Client: The target is an archaeal CopG family ribbon-helix-helix protein, and the binder is a nanobody. Where do they meet?

Target sequence: MSKIISISMSEELLDGIDRIQRELGFSGRSEVIRAGIRMLMADSRERERLTGDISSILLLVHAQNVEDTVTEIKHQFEEVVSTHVHHHLREDKCLEILILSGDARRIKRLVEMFQTTGKMEYIKLIVP

Starting nanobody: EVQLVESGGGLVQAGGSLRLSCVASGILDDDSAYAWYRQPPGNERDWVATILRGSTLYADSVKGRFTVSRDNAKNTLYLQMNSLEPEDTATYYCWDVKENIWGQGTLVTVSS

Predicted structure:
Amino acid sequence: MSKIISISMSEELLDGIDRIQRELGFSGRSEVIRAGIRMLMADSRERERLTGDISSILLLVHAQNVEDTVTEIKHQFEEVVSTHVHHHLREDKCLEILILSGDARRIKRLVEMFQTTGKMEYIKLIVP
Amino acid sequence: EVQLVESGGGLVQAGGSLRLSCVASGILDDDSAYAWYRQPPGNERDWVATILRGSTLYADSVKGRFTVSRDNAKNTLYLQMNSLEPEDTATYYCWDVKENIWGQGTLVTVSS
Repeated sequence: MSKIISISMSEELLDGIDRIQRELGFSGRSEVIRAGIRMLMADSRERERLTGDISSILLLVHAQNVEDTVTEIKHQFEEVVSTHVHHHLREDKCLEILILSGDARRIKRLVEMFQTTGKMEYIKLIVP
Repeated sequence: EVQLVESGGGLVQAGGSLRLSCVASGILDDDSAYAWYRQPPGNERDWVATILRGSTLYADSVKGRFTVSRDNAKNTLYLQMNSLEPEDTATYYCWDVKENIWGQGTLVTVSS
């Protein structure tokens, strides 16, 4: 049984949904939203299945004033961080690239630490 | 069904201290991150502190003044707030990240 809900969205996001609908051939806004949610659910399940020692790449984008928080988290998990590249982006934003190696549970906890702050504009864990 | 209940809020003078409690209806999961957030009047929720096993992390605005801890025997998380400022006035929430469960909140008012 389906439920109908109302969601507040910016005009910018709505324009993006309409563009995706047109470009990818979805039948309506609802189908675009459902497809996006299904993709997020699949990504979450894939991350949960990680076990043992893994190698991965963690990408973060954040405001420049968040850099001390990033450094503190990295220090607490330094045993899994083999390489860290910091790059300044436009508009006072930073890109962090972390090459991670070690126990998958520790790496998942590292990602959770970043997520709990609500300060990361983008978080992506890539497992090759 | 896990529930979180915050308590310990109230009115306190600037410079004072207060300890908030967050009681879980079940056993605190060692593998779950728990966070404190606060929502000042008329504003969005803002991150305060995180505890995950032996790791703690604090927002810059509270570092050195607030301490998060847990007591597994009591299934309780604590937020010790020292050197309180009027800007700390907010409703404080605890969050079980793994289960995505929020408490109902406890109001802290810091008067000048």

Consultant: The site is mostly helical, spanning target residues from D68 to F77 and from R106 to T117, plus the loop residues G118 and K119. All structures and binding effects here come from computation rather than measurement. Numbering runs sequentially along each chain, without an antibody scheme.

In the nanobody's CDR1, D31 forms a salt bridge with target R109. In CDR2, L52 and L57 both rest against target M113, while S55 and T56 hydrogen-bond to target Q76. CDR3's V97 touches target T116, and framework residues add further contacts.

Client: What does S55W/L57I do in the first round?

Consultant: That variant is expected to be a much weaker binder. Originally, S55 bonds to target Q76 and L57 sits against target E72, I73 and M113. The variant has no reliable predicted pose, so its contacts are unknown and neither substitution can be singled out. The starting nanobody remains the working design.

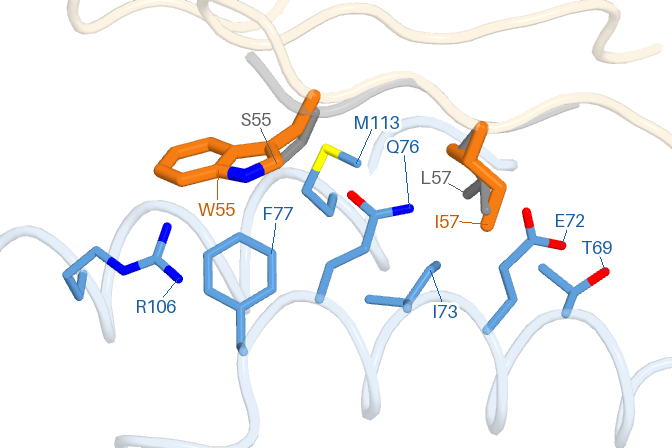
S55W/L57I near target I73, Q76, F77 and M113, with old side chains gray, new ones orange and target residues blue. In every panel, a dashed line is a polar contact in that particular model; only those that persist from model to model count as bonds in the text.

Client: What about D31Q in CDR1?

Consultant: Predicted binding is about the same. The salt bridge to target R109 gives way to a glutamine that only grazes target R109 and E112, while framework W47 gains contact with target T69. This suggests the salt bridge is dispensable. The substitution is not kept.

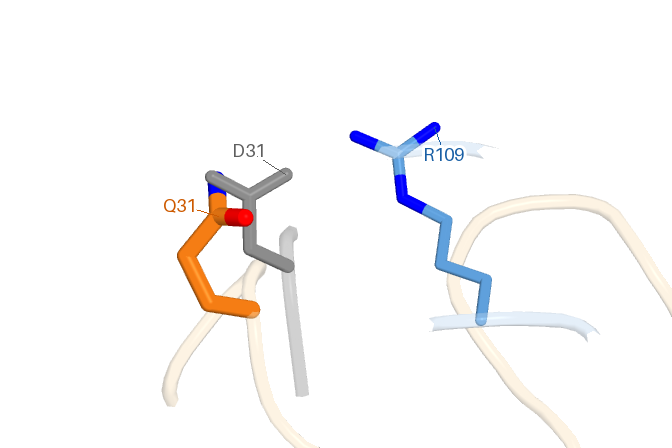
D31Q beside target R109.

Client: And S55N in CDR2?

Consultant: This is expected to be a stronger binder, and it becomes the working design. Asparagine keeps serine's hydrogen bond to target Q76 and adds packing against target Q76, F77 and M113. A slightly larger polar side chain probably fills spare room while still satisfying its bonding partner.

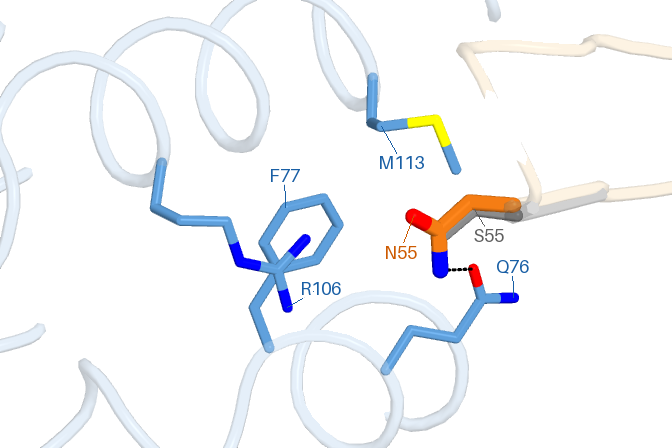
S55N with target Q76, F77, R106 and M113.

Client: How does S32R/L52F fare?

Consultant: A much weaker binder is expected, so both are dropped. Beforehand, S32 only brushes target E112, and L52 lies against target R109 and M113. No dependable pose emerges afterward. The ring might crowd that surface, or the arginine might repel target R109, but both ideas are conjecture.

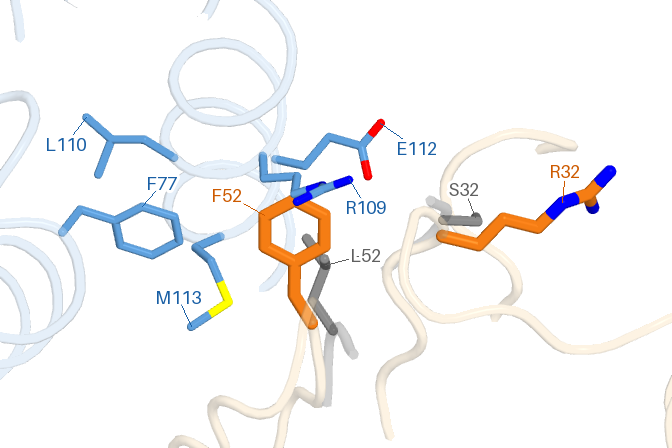
S32R/L52F laid onto the earlier design's pose, near target R109, E112 and M113.

Client: What comes of T50S/R53D, both in CDR2?

Consultant: The pair is expected to give a stronger binder and is carried forward. R53 holds a positive charge close to target R109, whereas D53 forms a salt bridge with it. S50 keeps threonine's hydrogen bond and packing with target T116, and L57 picks up packing against target M113. Turning repulsion into attraction is a plausible explanation, though this round does not separate the substitutions.

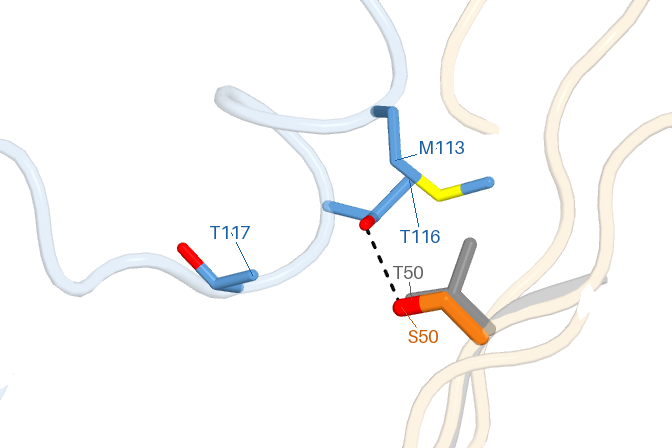
T50S with target M113, T116 and T117.

Client: Does T56I change anything?

Consultant: It is expected to bind about as well, and the working design keeps T56. Either residue bonds to target Q76 through its backbone, which probably explains why this swap matters little. Neighboring N55 gains packing against target F77 without a clear benefit.

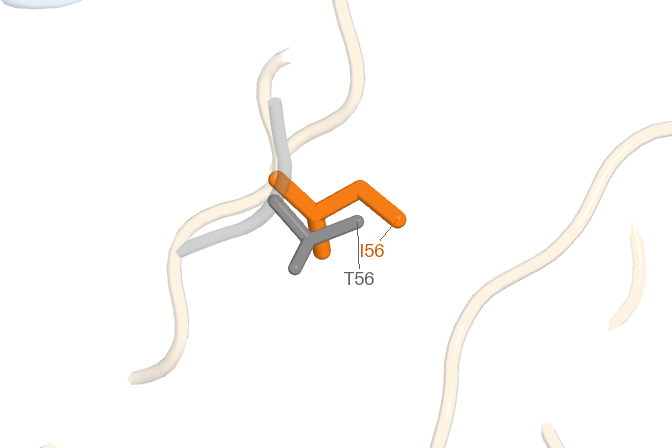
T56I, with no target residue close enough to be drawn.

Client: Next door, what about L57M?

Consultant: That is expected to be a weaker binder, so leucine stays. Methionine retains the contacts with target E72, I73 and M113 and also reaches target T69, while framework D60 no longer sits near the like charge of target D68. These contacts do not explain the loss, though ordering a more flexible side chain may carry a cost.

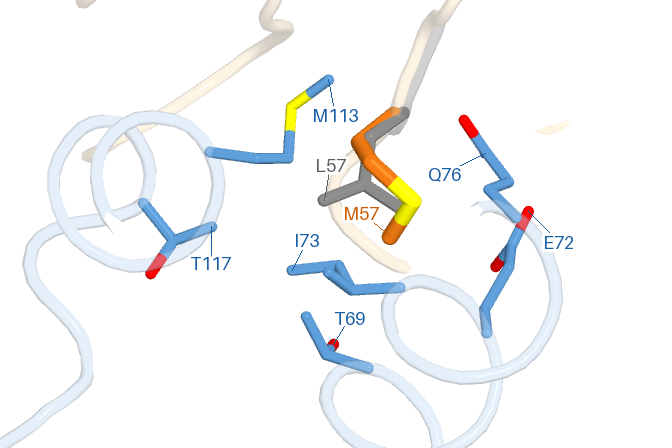
L57M among target T69, E72, I73 and M113.

Client: What happens with D31K/V97L?

Consultant: It is expected to be a much stronger binder, and both substitutions enter the working design. In CDR3, valine touches target T116, while the longer leucine spans target E112, Q115 and T116. K31 trades the salt bridge for a backbone hydrogen bond to target R109, and S32 gains one too. L52 adds contact with target E112, although S50 loses its packing against target T116. Broader coverage and a better-seated CDR1 may both contribute, but their shares are unknown.

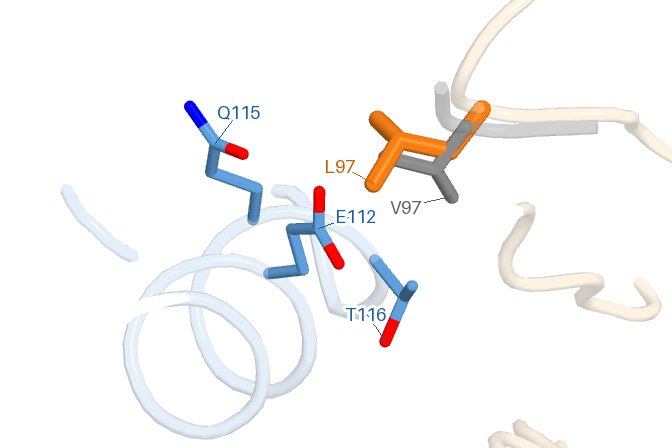
V97L with target E112, Q115 and T116.

Client: And L52F/L97M?

Consultant: The expectation is a much weaker binder, and both leucines stay. Between them they cover target R109, E112, M113, Q115 and T116, whereas the variant cannot be placed with confidence. Both variants with F52 have this problem, which casts suspicion on the ring, but each carries a second substitution.

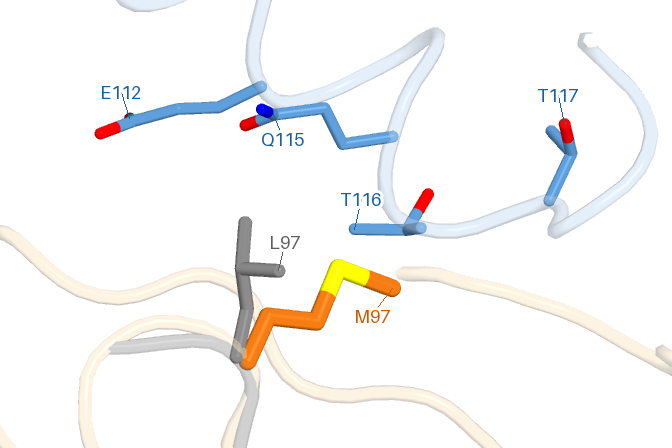
L97M laid onto the earlier design's pose, near target E112, Q115 and T116.

Client: Where does S32P/D53Y lead?

Consultant: To what is expected to be a much weaker binder, so it is set aside. In the working design, S32's backbone and D53's carboxylate both engage target R109. Proline restricts the backbone and tyrosine removes the charge, so either could disturb that arrangement. There is no trustworthy pose to show how.

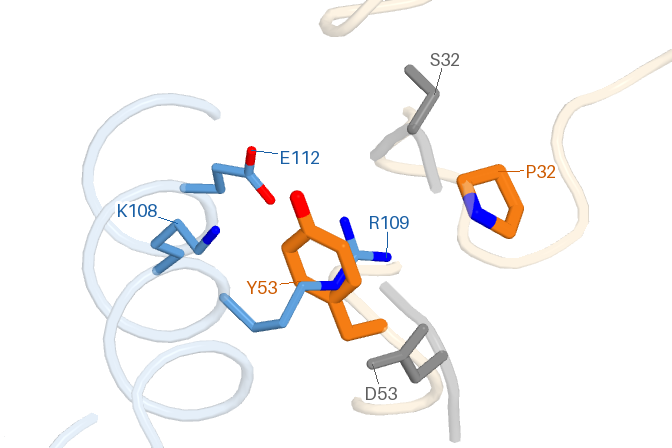
S32P/D53Y laid onto the earlier design's pose, near target K108, R109 and E112.

Client: What does A33S do in CDR1?

Consultant: It is expected to make a weaker binder, and alanine is retained. A33 lightly touches target R109 and T116. Serine makes a hydrogen bond to target E112, but L52 loses its packing against that residue, and N55 its packing against target Q76. The new bond apparently fails to repay those losses and the cost of taking a hydroxyl out of water.

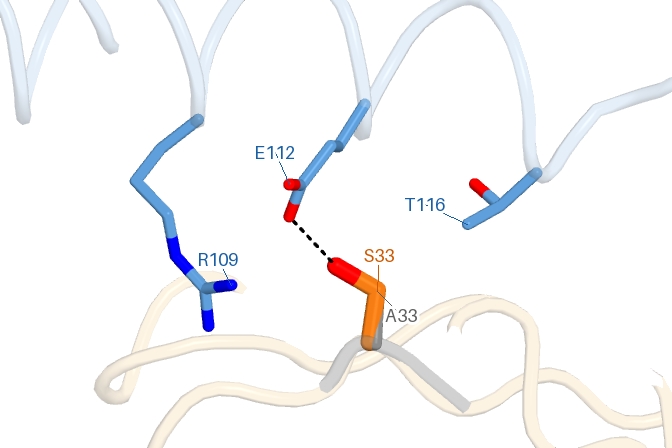
A33S with target R109, E112 and T116.

Client: How about S32L/L52V?

Consultant: Binding is predicted to be essentially unchanged, so the working design stands. Valine covers target R109, E112 and M113, as leucine does. Target R109 loses its backbone bonds from binder positions 30 to 32 and its salt bridge with D53, but L32 and D53 now pack against it. A33 also gains contact with target E112, and W47 with target K119. The added packing seems to offset the lost polar contacts.

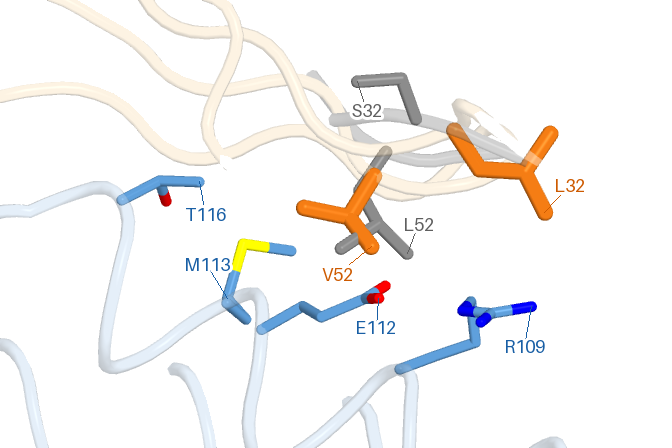
S32L/L52V with target R109, E112, M113 and T116.

Client: What is the result for L52Q/T56E?

Consultant: A much weaker binder is expected, and neither is adopted. Glutamine still touches target R109 and hydrogen-bonds to target E112, but lacks leucine's contact with target M113. The CDR1 backbone bonds to target R109 also disappear, while E56 keeps the backbone bond to target Q76. Position 52 may need a nonpolar side chain, although the added negative charge could also hurt.

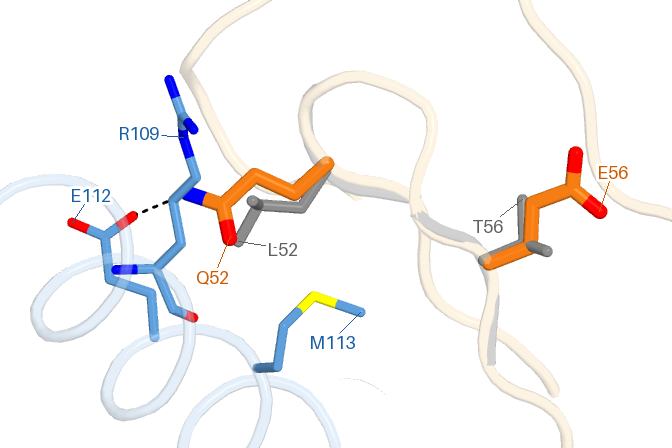
L52Q/T56E near target R109, E112 and M113, with the old binder laid onto the new pose.

Client: And S32Q/S50T?

Consultant: This pair is expected to be a weaker binder, so both serines remain. Threonine keeps the hydrogen bond to target T116 and adds packing against target M113 and T116. However, Q32 makes no lasting contact, and binder positions 30 to 32 all lose their backbone bonds to target R109. That loss may outweigh the extra packing, but neither substitution is tested alone.

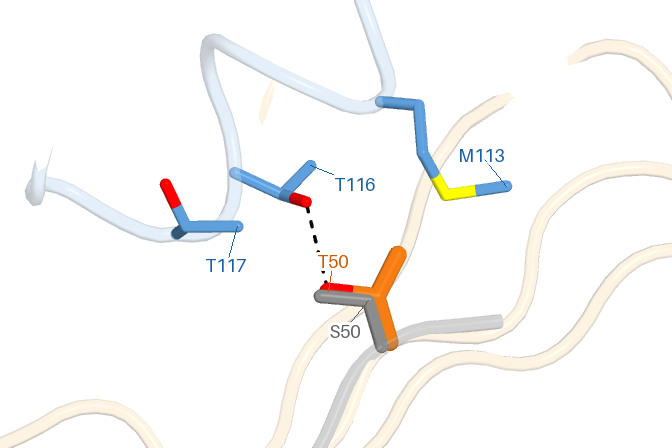
S50T beside target M113, T116 and T117.

Client: What follows from D30W/W95L?

Consultant: The variant is expected to be a much weaker binder and is discarded. D30's backbone bond to target R109 gives way to a glancing contact from tryptophan. In CDR3, W95 rests against target T116, while the smaller leucine finds no steady contact. N55 also loses packing against target Q76. Both substituted positions give something up, so either could be responsible.

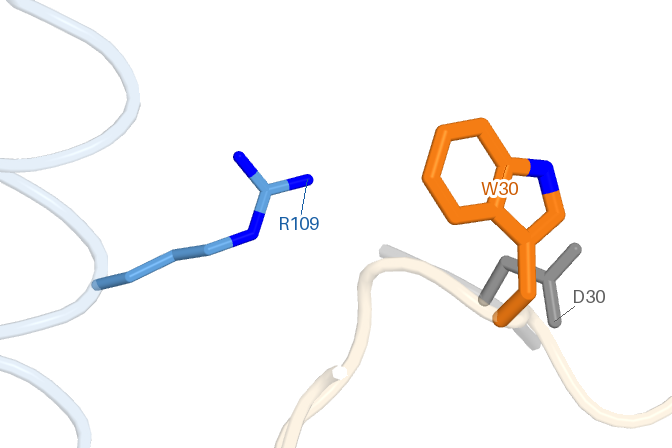
D30W beside target R109.

Client: How does L52A/L97V compare?

Consultant: It is expected to be a weaker binder, leaving the working design as it is. Alanine scarcely reaches target R109 and M113, while valine here still touches target E112, Q115 and T116. A33 gains contacts with target E112, and A35 with target T116, but D30 and S32 lose their bonds to target R109, and W47 leaves target T69. The smaller side chains probably fill the interface less well.

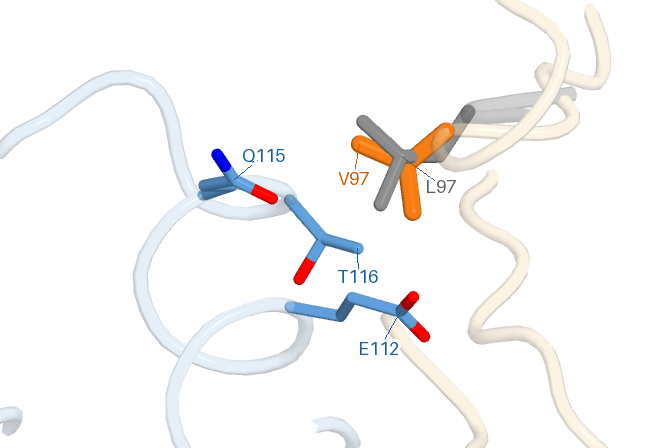
L97V with target E112, Q115 and T116.

Client: What about K31Q/L57F?

Consultant: Here a much weaker binder is expected, and the pair is not kept. Q31 preserves the backbone bond to target R109. Phenylalanine retains leucine's partners and adds target Q76, but N55 loses a hydrogen bond to target R106. The ring may displace its CDR2 neighbors, though a contribution from K31Q cannot be excluded.

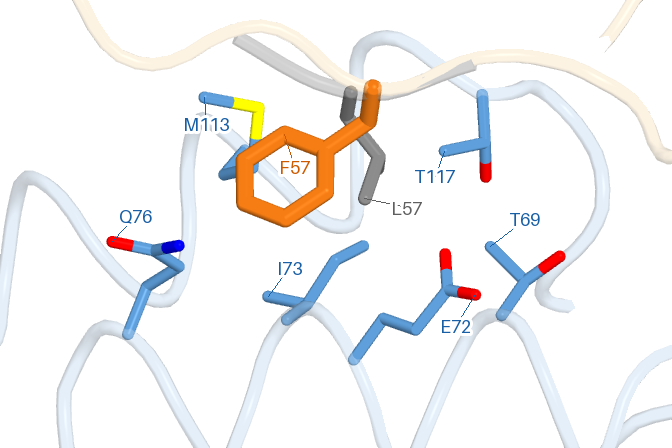
L57F among target E72, I73, Q76 and M113.

Client: And L57T on its own?

Consultant: It is expected to be a much weaker binder, so L57 stays. Threonine touches target I73 and M113 but no longer target E72. Farther away, binder positions 30 to 32 lose their backbone bonds to target R109, although D53 gains packing there. A shorter, more polar side chain may change how the whole nanobody sits.

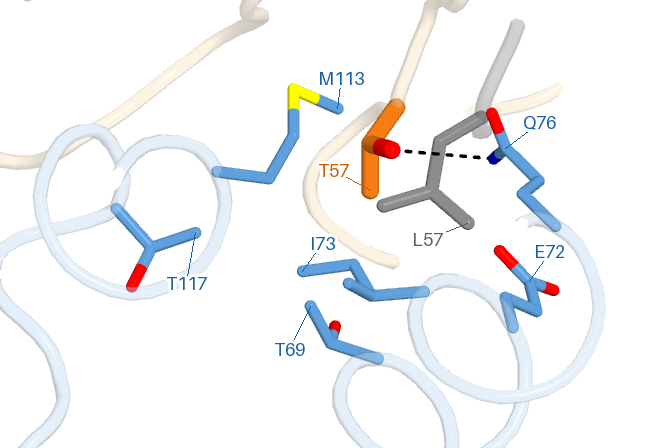
L57T among target E72, I73 and M113.

Client: Which design comes out best overall?

Consultant: The one carrying D31K/T50S/R53D/S55N/V97L. It is expected to be a much stronger binder than the starting nanobody, and its interface is predicted with confidence.

Final sequence: EVQLVESGGGLVQAGGSLRLSCVASGILDDKSAYAWYRQPPGNERDWVASILDGNTLYADSVKGRFTVSRDNAKNTLYLQMNSLEPEDTATYYCWDLKENIWGQGTLVTVSS

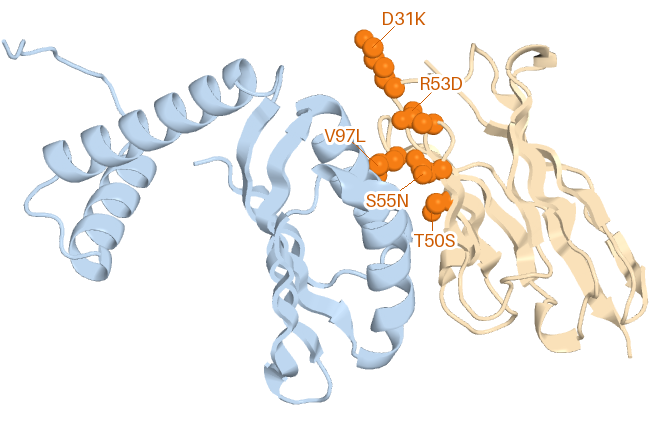
The whole final complex, with the target pale blue, the binder pale orange and side chains that differ from the start as orange spheres.

Client: So what does this target want from a binder?

Consultant: The predictions favor aliphatic side chains of the right size against its helices. Binder position 57, over target E72, I73 and M113, does best with leucine, ahead of both methionine and threonine. Position 52 suits leucine, or valine alongside S32L. Leucine at 97 covers target E112, Q115 and T116, though its gain comes jointly with D31K.

Around that packing, they favor N55 against target Q76, and an acidic D53 facing target R109 together with a small S50 bonding to target T116. The backbone of binder positions 30 to 32 also holds target R109, a grip lost without penalty only where new packing replaces it. W95 and Y37 support the region around target T116, W47 lies against target T69 and T117, and D46 pairs with target K119.

The predictions discourage serine at binder position 33. Less certainly, because the evidence comes from paired substitutions, they discourage aromatic rings at 52, 53, 55 and 57, and glutamine or alanine at 52. An added contact is no guarantee of stronger predicted binding, so judge each substitution also by what it disturbs elsewhere.